Researcher: The target is a bacterial HAD-IIA family hydrolase: MALIDHHDGVLFDLDGVLYAGPEAIPGAPEALAELSRRGRQCAFVTNNASRSAADIAEHLVELGIPAHADQVYGSAPAGIKLMSSHVPAPAKVLVTGSDSLRALCRQAGYTVVESAEDAPDAVIQGFEPTIGWTDLAEASYAINRGAQWFATNLDRSVPRERGIAPANGALAEAISFATGQRPRAAGKPEPEMFAQAAEALNLSSPLVIGDRLDTDILGGNRAGFTTALVLTGATTEAEARRATGDEKPDTMLSTLADLFSGENPTPGQS

The starting nanobody, numbered sequentially along its chain, is: QVQLVETGGGLVQPGGSLRLSCTASGFDFSKKYMTWYRQAPGKQRELVAVINIDGSKTNYTDSVRGRFTISRDNTKNMVYLQMNSLKPEDTAVYYCNVYGSDSWGQGTQVTVSS

Computed backbone of the complex, before any changes:
Amino acid sequence: MALIDHHDGVLFDLDGVLYAGPEAIPGAPEALAELSRRGRQCAFVTNNASRSAADIAEHLVELGIPAHADQVYGSAPAGIKLMSSHVPAPAKVLVTGSDSLRALCRQAGYTVVESAEDAPDAVIQGFEPTIGWTDLAEASYAINRGAQWFATNLDRSVPRERGIAPANGALAEAISFATGQRPRAAGKPEPEMFAQAAEALNLSSPLVIGDRLDTDILGGNRAGFTTALVLTGATTEAEARRATGDEKPDTMLSTLADLFSGENPTPGQS
Amino acid sequence: QVQLVETGGGLVQPGGSLRLSCTASGFDFSKKYMTWYRQAPGKQRELVAVINIDGSKTNYTDSVRGRFTISRDNTKNMVYLQMNSLKPEDTAVYYCNVYGSDSWGQGTQVTVSS
């Protein structure tokens, strides 16, 4: 039986799995078309909070991969859904992040406040390059007064035009250092985005496919889902074979075409 | 409607054992991943364990790995948590849930003290 015969849906990472910059990964459009033909559902699970779900879906379509915005599970909506499980709307929320994150919080029914003196029930933090000391300080004041703290992701670094820059996780570490607290985080490698996508699609047997051990495989394993590492991206076969614990994938794929082959090769079985 | 009833909590000495049970109804249990969560006083609710639809794959938070075992019985629509080598820091209200769901039962109190 092919690997896909054991799964009713697939949760895909984007970069290194479906595309690399402006180009589709070879075989990815054909694989997604075959999944659709077989009636398998899919979702796209990304820590990228800089583009809307609609923009991501449009990019995939331009590359020949059929996609809808409602298949995209980004870290900002995931962070808000995580927050809602612990601090339901219409609670007061201090947003450390972009105006788009503020808008999403308002759309979810929260009262967005601007000061710790407004006694917010929660702080939600997402990447925004214009965040400065004053914004981090305000978050720290709210957290120290008892606000529950949520992050849309904890990525350490982000590639920019001038090199590697601190990402949301680095900024969150500044707040953690000051407060002694840690946020509850959405975003990979936390399992919540995978769990949310699987529940929304009503999947009984999700398969997680990614190219990174420390986000995709770790997050999928933490969610208790079957994980496949595809070797078209960031991780070499040698690195994958050395992986241990929750970074160890259940199987490896040379390309996405391997989803449909008659045998089910598993790196952990060697 | 989803209904979840947790039982089996109680007072136990450090090093002791408890077995929690959860009866589930209102959904197709055999097609859903099941979880246990816990919430200690003054703390946020945290994921403890997850089990897939047939029990072939499980995962645990690091603080309980090797001491707790999640299992399920799809013929009875039940999920269990066997808790061994209990520590005072395991004191919490324990909840089962459908993974990814916001539906919660009343939970069952586990207290570990000498």

Modeller: All structures and binding outcomes here are computed rather than measured.

Researcher: In the binder's CDR1, K31 hydrogen-bonds through its backbone to target S204, and Y33 rests on target P206 and F225. In CDR3, Y99 lies against target A195, A223 and F225. Are K31S, Y33N and Y99W tolerated together without losing affinity?

Modeller: Yes, and predicted affinity even improves greatly, making this candidate the reference. S31 keeps the backbone bond, and N33 bonds to the target's S204 backbone. W99 extends the packing to target P191 and E192 and hydrogen-bonds to the A223 backbone. Its larger ring plausibly helps, but the three edits share the credit.

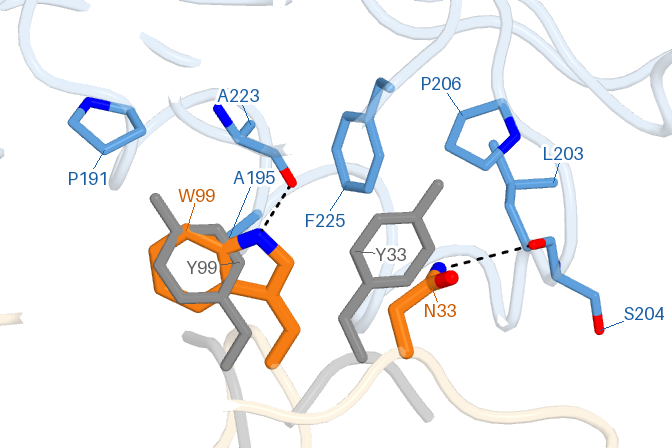
Y99W and Y33N near target P191, A195, S204 and F225, with old side chains gray, new ones orange and target residues blue. Here and below, any dashes link polar atoms that lie close in one sampled model; the text goes by what most predictions agree on, which may be fewer bonds.

Researcher: In CDR2, I53 touches target S204, while K57 contacts target N221, G224 and F225 and forms a salt bridge with D250. CDR3's D102 pairs with target K81. Is the I53N, K57S, D102Y variant a stronger binder?

Modeller: No, it is predicted to be far weaker, with no reliable pose. Removing two salt bridges at once may be responsible.

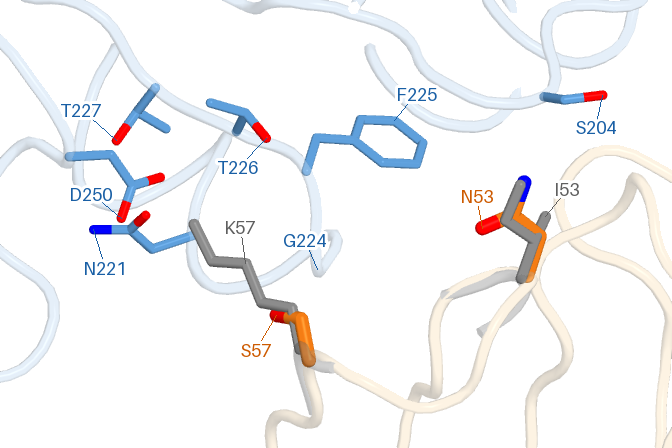
K57S and I53N overlaid near target S204, F225 and D250.

Researcher: K32 hydrogen-bonds to target N202, N33 to the target's S204 backbone, and G100 grazes target A195 and E199. Does the K32N, N33F, G100F candidate lose or gain affinity?

Modeller: It loses much of its predicted affinity and cannot be placed with confidence. Two new rings may crowd the interface while displacing polar contacts.

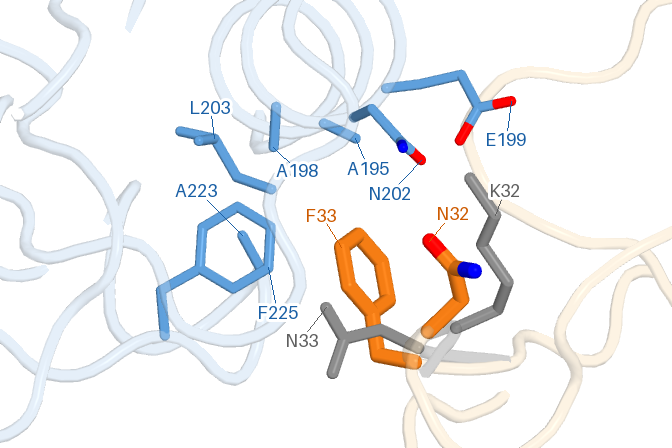
N33F and K32N overlaid near target E199, N202 and F225.

Researcher: N52 in CDR2 only brushes target G224. What would you expect N52H to do to binding?

Modeller: Probably weaken it severely, as no convincing pose emerges. So light a contact hardly explains that, though a ring may not fit there.

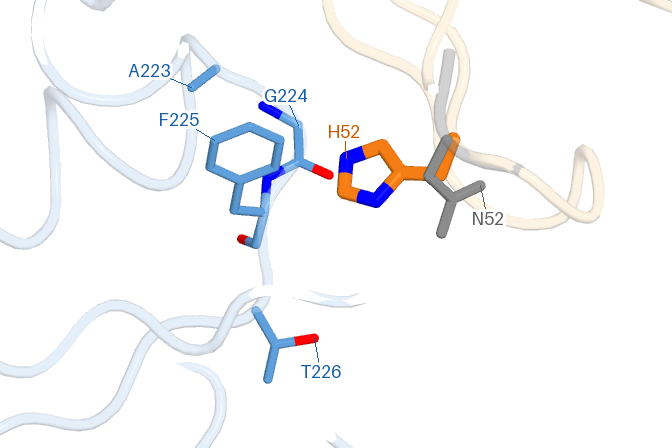
N52H overlaid near target G224 and F225.

Researcher: N33 bonds to target S204, V98 has no lasting contact, and W99 covers the target patch around A195 and A223. Do N33Y, V98D and W99F strengthen the hold?

Modeller: No, modelled binding gets much weaker, and the pose is uncertain. Phenylalanine lacks tryptophan's hydrogen-bond donor, and aspartate may unsettle the loop's base, but the effects are inseparable.

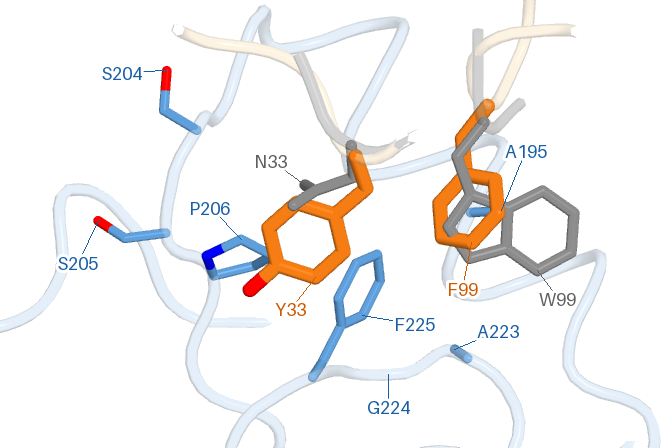
W99F and N33Y overlaid near target A195, S204 and A223.

Researcher: S31 and N33 bond to target S204, CDR2's N59 contacts target N221, R222 and D246, and V98 has no steady partner. Tell me if S31K, N33S, N59D and V98Y compromise binding.

Modeller: Yes, badly in the prediction, leaving no trustworthy pose. One suspect is repulsion between D59 and target D246.

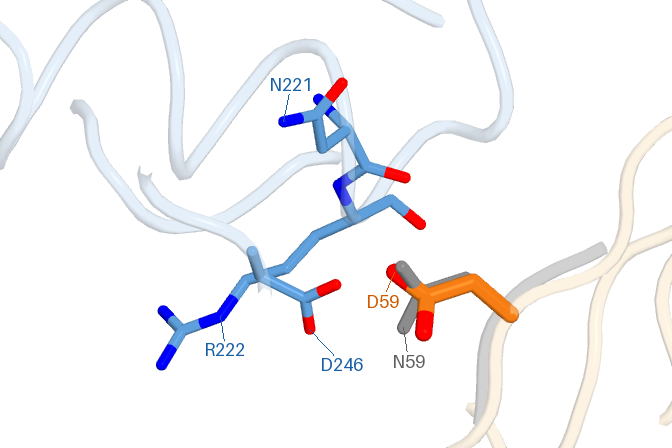
N59D overlaid near target N221, R222 and D246.

Researcher: K32 bonds to target N202, I53 meets target S204, V98 lacks a partner, and D102 pairs with target K81. Are K32L, I53F, V98L and D102Q tolerated?

Modeller: No, predicted affinity falls sharply, with no settled pose. Giving up a hydrogen bond and a salt bridge could contribute.

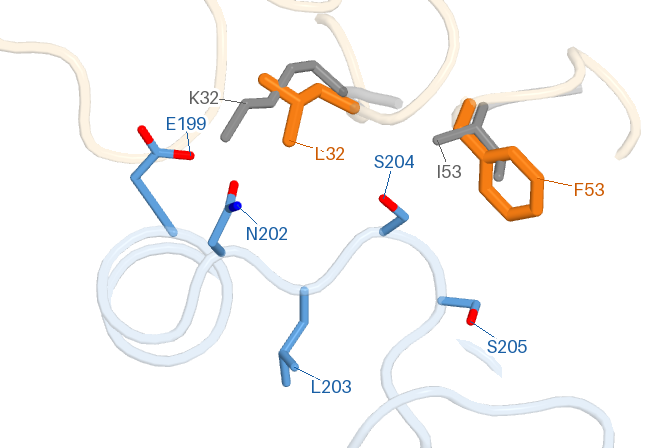
K32L and I53F overlaid near target E199, N202 and S204.

Researcher: S30 makes no steady contact, K32 and N33 bond to target N202 and S204, and W99 covers target A195 and A223. Is the S30N, K32Y, N33Y, W99M variant stronger?

Modeller: No, it is computed to be much weaker and has no dependable pose. Adjacent tyrosines may be too bulky for CDR1, though none of the edits is isolated.

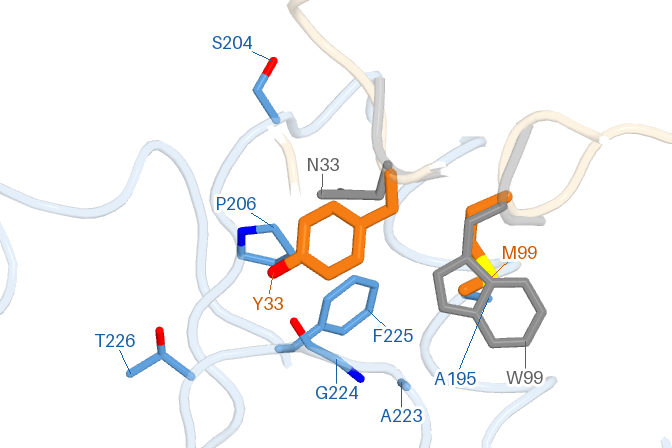
W99M and N33Y overlaid near target A195, S204 and F225.

Researcher: With K32 on target N202, I53 on target S204 and G100 skimming target A195 and E199, do K32Y, I53A and G100K lose or gain affinity?

Modeller: They lose heavily in the prediction, and placement is unreliable. Lysine might suit the target's nearby glutamates, but the loop may need glycine's flexibility.

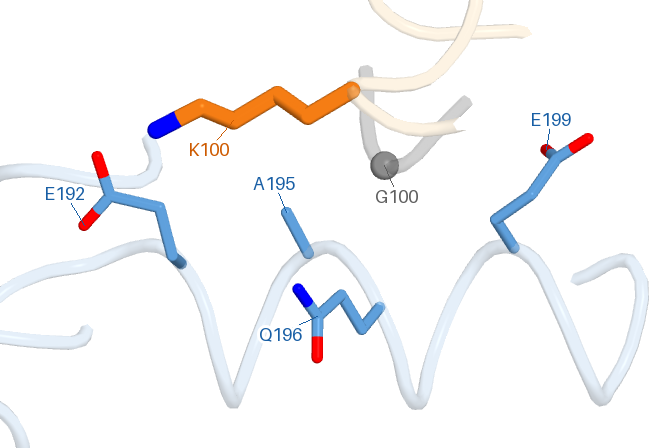
G100K overlaid near target E192, A195 and E199.

Researcher: W99 touches target P191, E192, A195, A223 and F225, and bonds to the A223 backbone. What would you expect from W99L?

Modeller: Probably little change in strength, so the reference stays. L99 keeps target P191, A195 and A223, and the pose shifts. CDR1 loses its bonds to target N202 and S204, but N33 now bonds to the A223 backbone and V50 meets target G224. Binder D62 also approaches the like-charged target D246. Gains and losses apparently cancel.

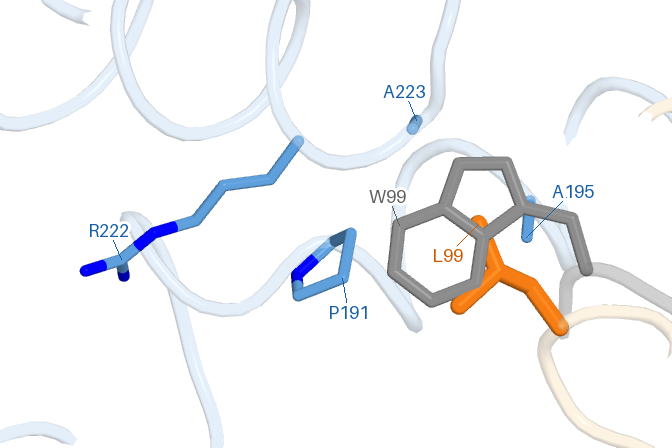
W99L near target P191, A195 and A223, with the old binder overlaid on the new pose.

Researcher: In the reference, N33 bonds to the target's S204 backbone. Does N33Y alone strengthen the hold?

Modeller: No, predicted binding gets far weaker, without a credible pose. This edit could suffice to explain the earlier losses that included it. Tyrosine was accommodated in the starting design, so its cost may depend on neighbours such as W99.

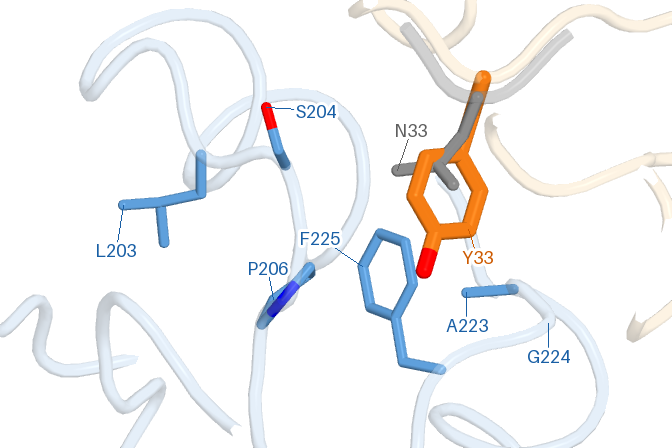
N33Y near target S204, P206 and F225.

Researcher: N33 bonds to target S204, N59 to target N221 and D246, and D102 pairs with target K81. Tell me if N33T, N59G and D102I compromise binding.

Modeller: Yes, modelled binding suffers greatly and no firm pose remains. Three polar contact points change together, which is probably too much.

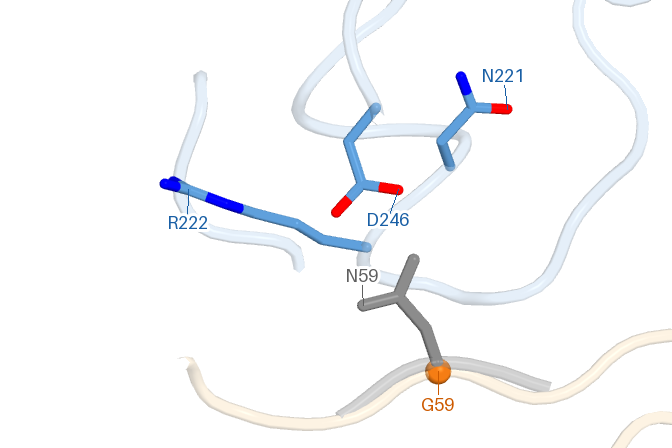
N59G overlaid near target N221, R222 and D246.

Researcher: N52 grazes target G224, N59 bonds to target N221 and D246, V98 has no steady contact, and W99 covers target A195 and A223. Are N52Q, N59S, V98R and W99Y tolerated?

Modeller: No, much of the predicted affinity is lost, and the pose is doubtful. Position 52 again grows, and serine may fall short of N59's partners, but neither cause is established.

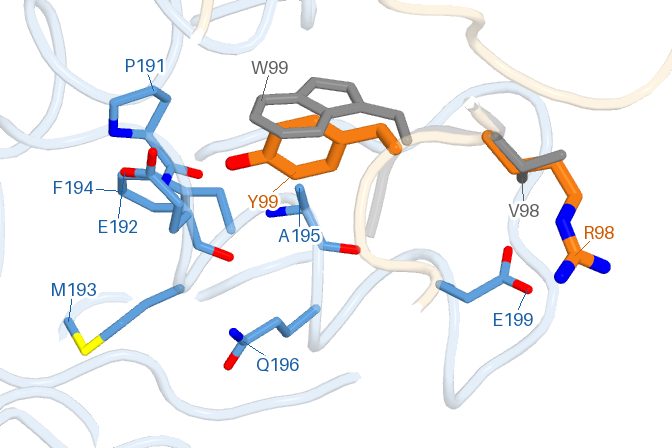
W99Y and V98R overlaid near target P191, E192 and A195.

Researcher: K32 bonds to target N202, V50 lightly touches target R222 through G224, and G100 brushes target A195 and E199. Is the K32G, V50I, G100Y variant stronger?

Modeller: No, it is expected to be far weaker, with no clear placement. Every replacement of G100 has come with one of K32, so their costs cannot be separated.

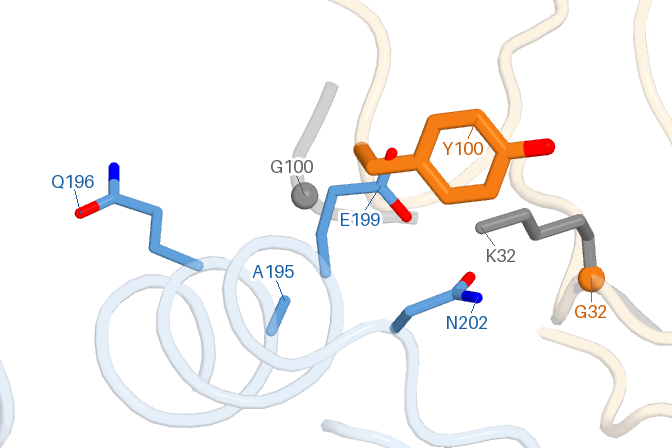
G100Y and K32G overlaid near target A195, E199 and N202.

Researcher: D28 has no steady contact, S31 and I53 meet target S204, and W99 spans target P191 to F225. Do D28T, S31K, I53V and W99L lose or gain affinity?

Modeller: They gain predicted affinity, and this becomes the reference. T28 stays unengaged, K31 and V53 only brush target S204, and L99 rests on target P191, A195 and A223. N33 switches to the target's A223 and G224 backbone, V50 settles on G224, and the K32 bond to target N202 disappears. W99L alone was neutral, so the other edits seem to contribute, though their contacts do not show how.

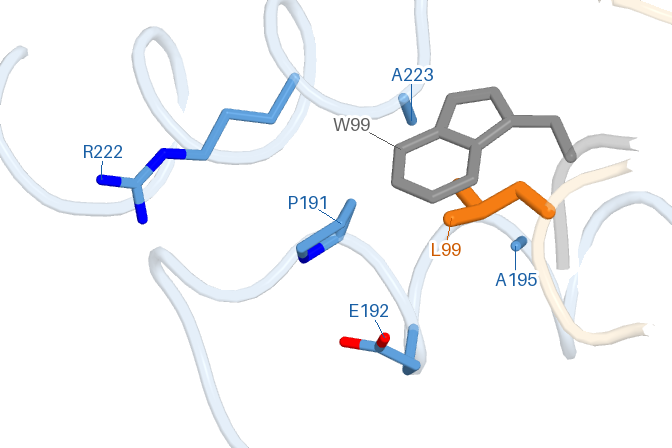
W99L near target P191, A195 and A223, with the old binder overlaid on the new pose.

Researcher: L99 sits on target P191, A195 and A223. What would you expect L99I to do?

Modeller: Probably strengthen binding, and it becomes the reference. I99 keeps those contacts and adds target E192, though K57 loses some packing against target N221. Isoleucine branches closer to the backbone, which may fit this patch better.

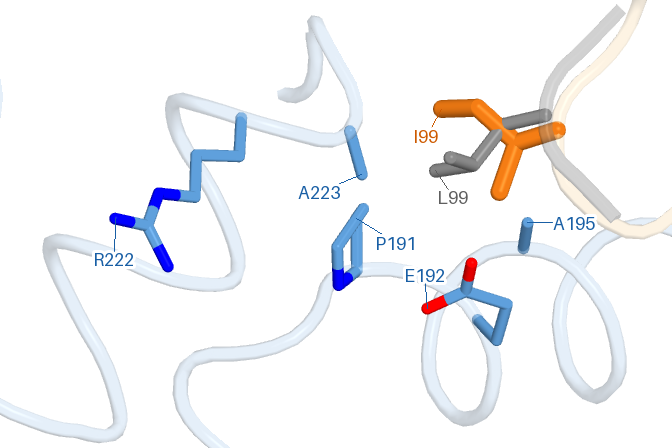
L99I near target P191, E192, A195 and A223.

Researcher: N33 bonds to the target's A223 and G224 backbone, V50 lies along target R222 through G224, and I99 covers the A195 patch. Do N33D, V50Q and I99L strengthen the hold?

Modeller: No, predicted binding gets much weaker, with no reliable pose. Aspartate cannot donate hydrogen bonds as asparagine does, glutamine puts a polar group into a packing site, and leucine undoes the previous gain.

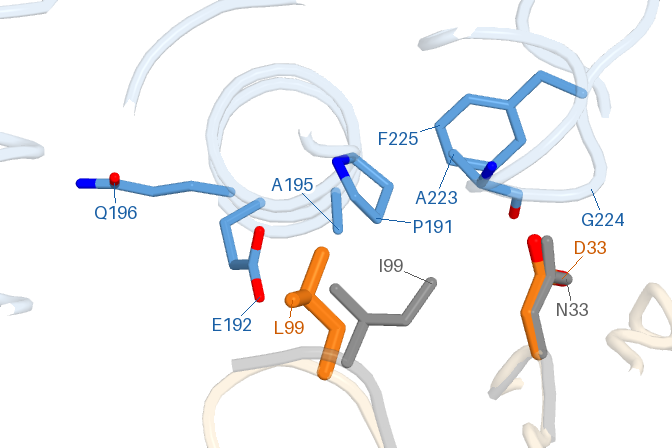
I99L and N33D overlaid near target A195, A223 and G224.

Researcher: Which design is best overall?

Modeller: The reference carrying D28T, Y33N, I53V and Y99I, which has a confidently modelled interface and is predicted to bind far better than the start: QVQLVETGGGLVQPGGSLRLSCTASGFTFSKKNMTWYRQAPGKQRELVAVINVDGSKTNYTDSVRGRFTISRDNTKNMVYLQMNSLKPEDTAVYYCNVIGSDSWGQGTQVTVSS

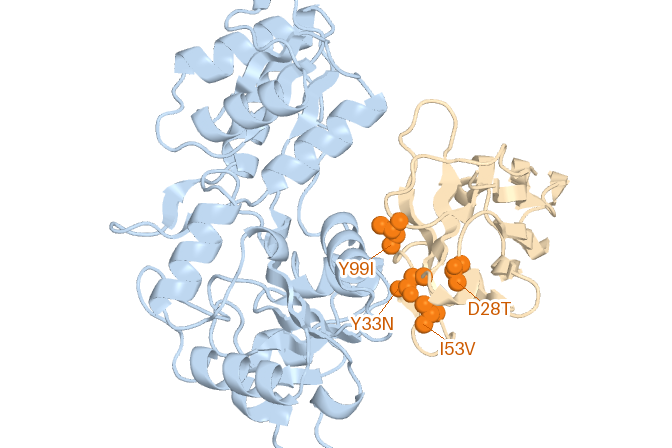
The final complex, with the target pale blue, the binder pale orange and side chains that differ from the start as orange spheres.

Researcher: What does this target want from a binder?

Modeller: The predictions favor a hydrophobic side chain at binder position 99 against target P191, A195 and A223, with isoleucine ahead of leucine. They favor asparagine at 33, bonding to the target's A223 and G224 backbone, with compact V50 packed alongside. Lysines at 32 and 57 form salt bridges with target E199 and D250, while N59 rests on target N221 and framework R65 on target G245 and D246.

They disfavor tyrosine at 33 and histidine at 52, each costly alone. Replacing K32, K57, N59, V98, G100 or D102 also looks risky, although those were only changed in combinations. Binder D62 remains near target D246, a possible repulsion that no candidate addresses.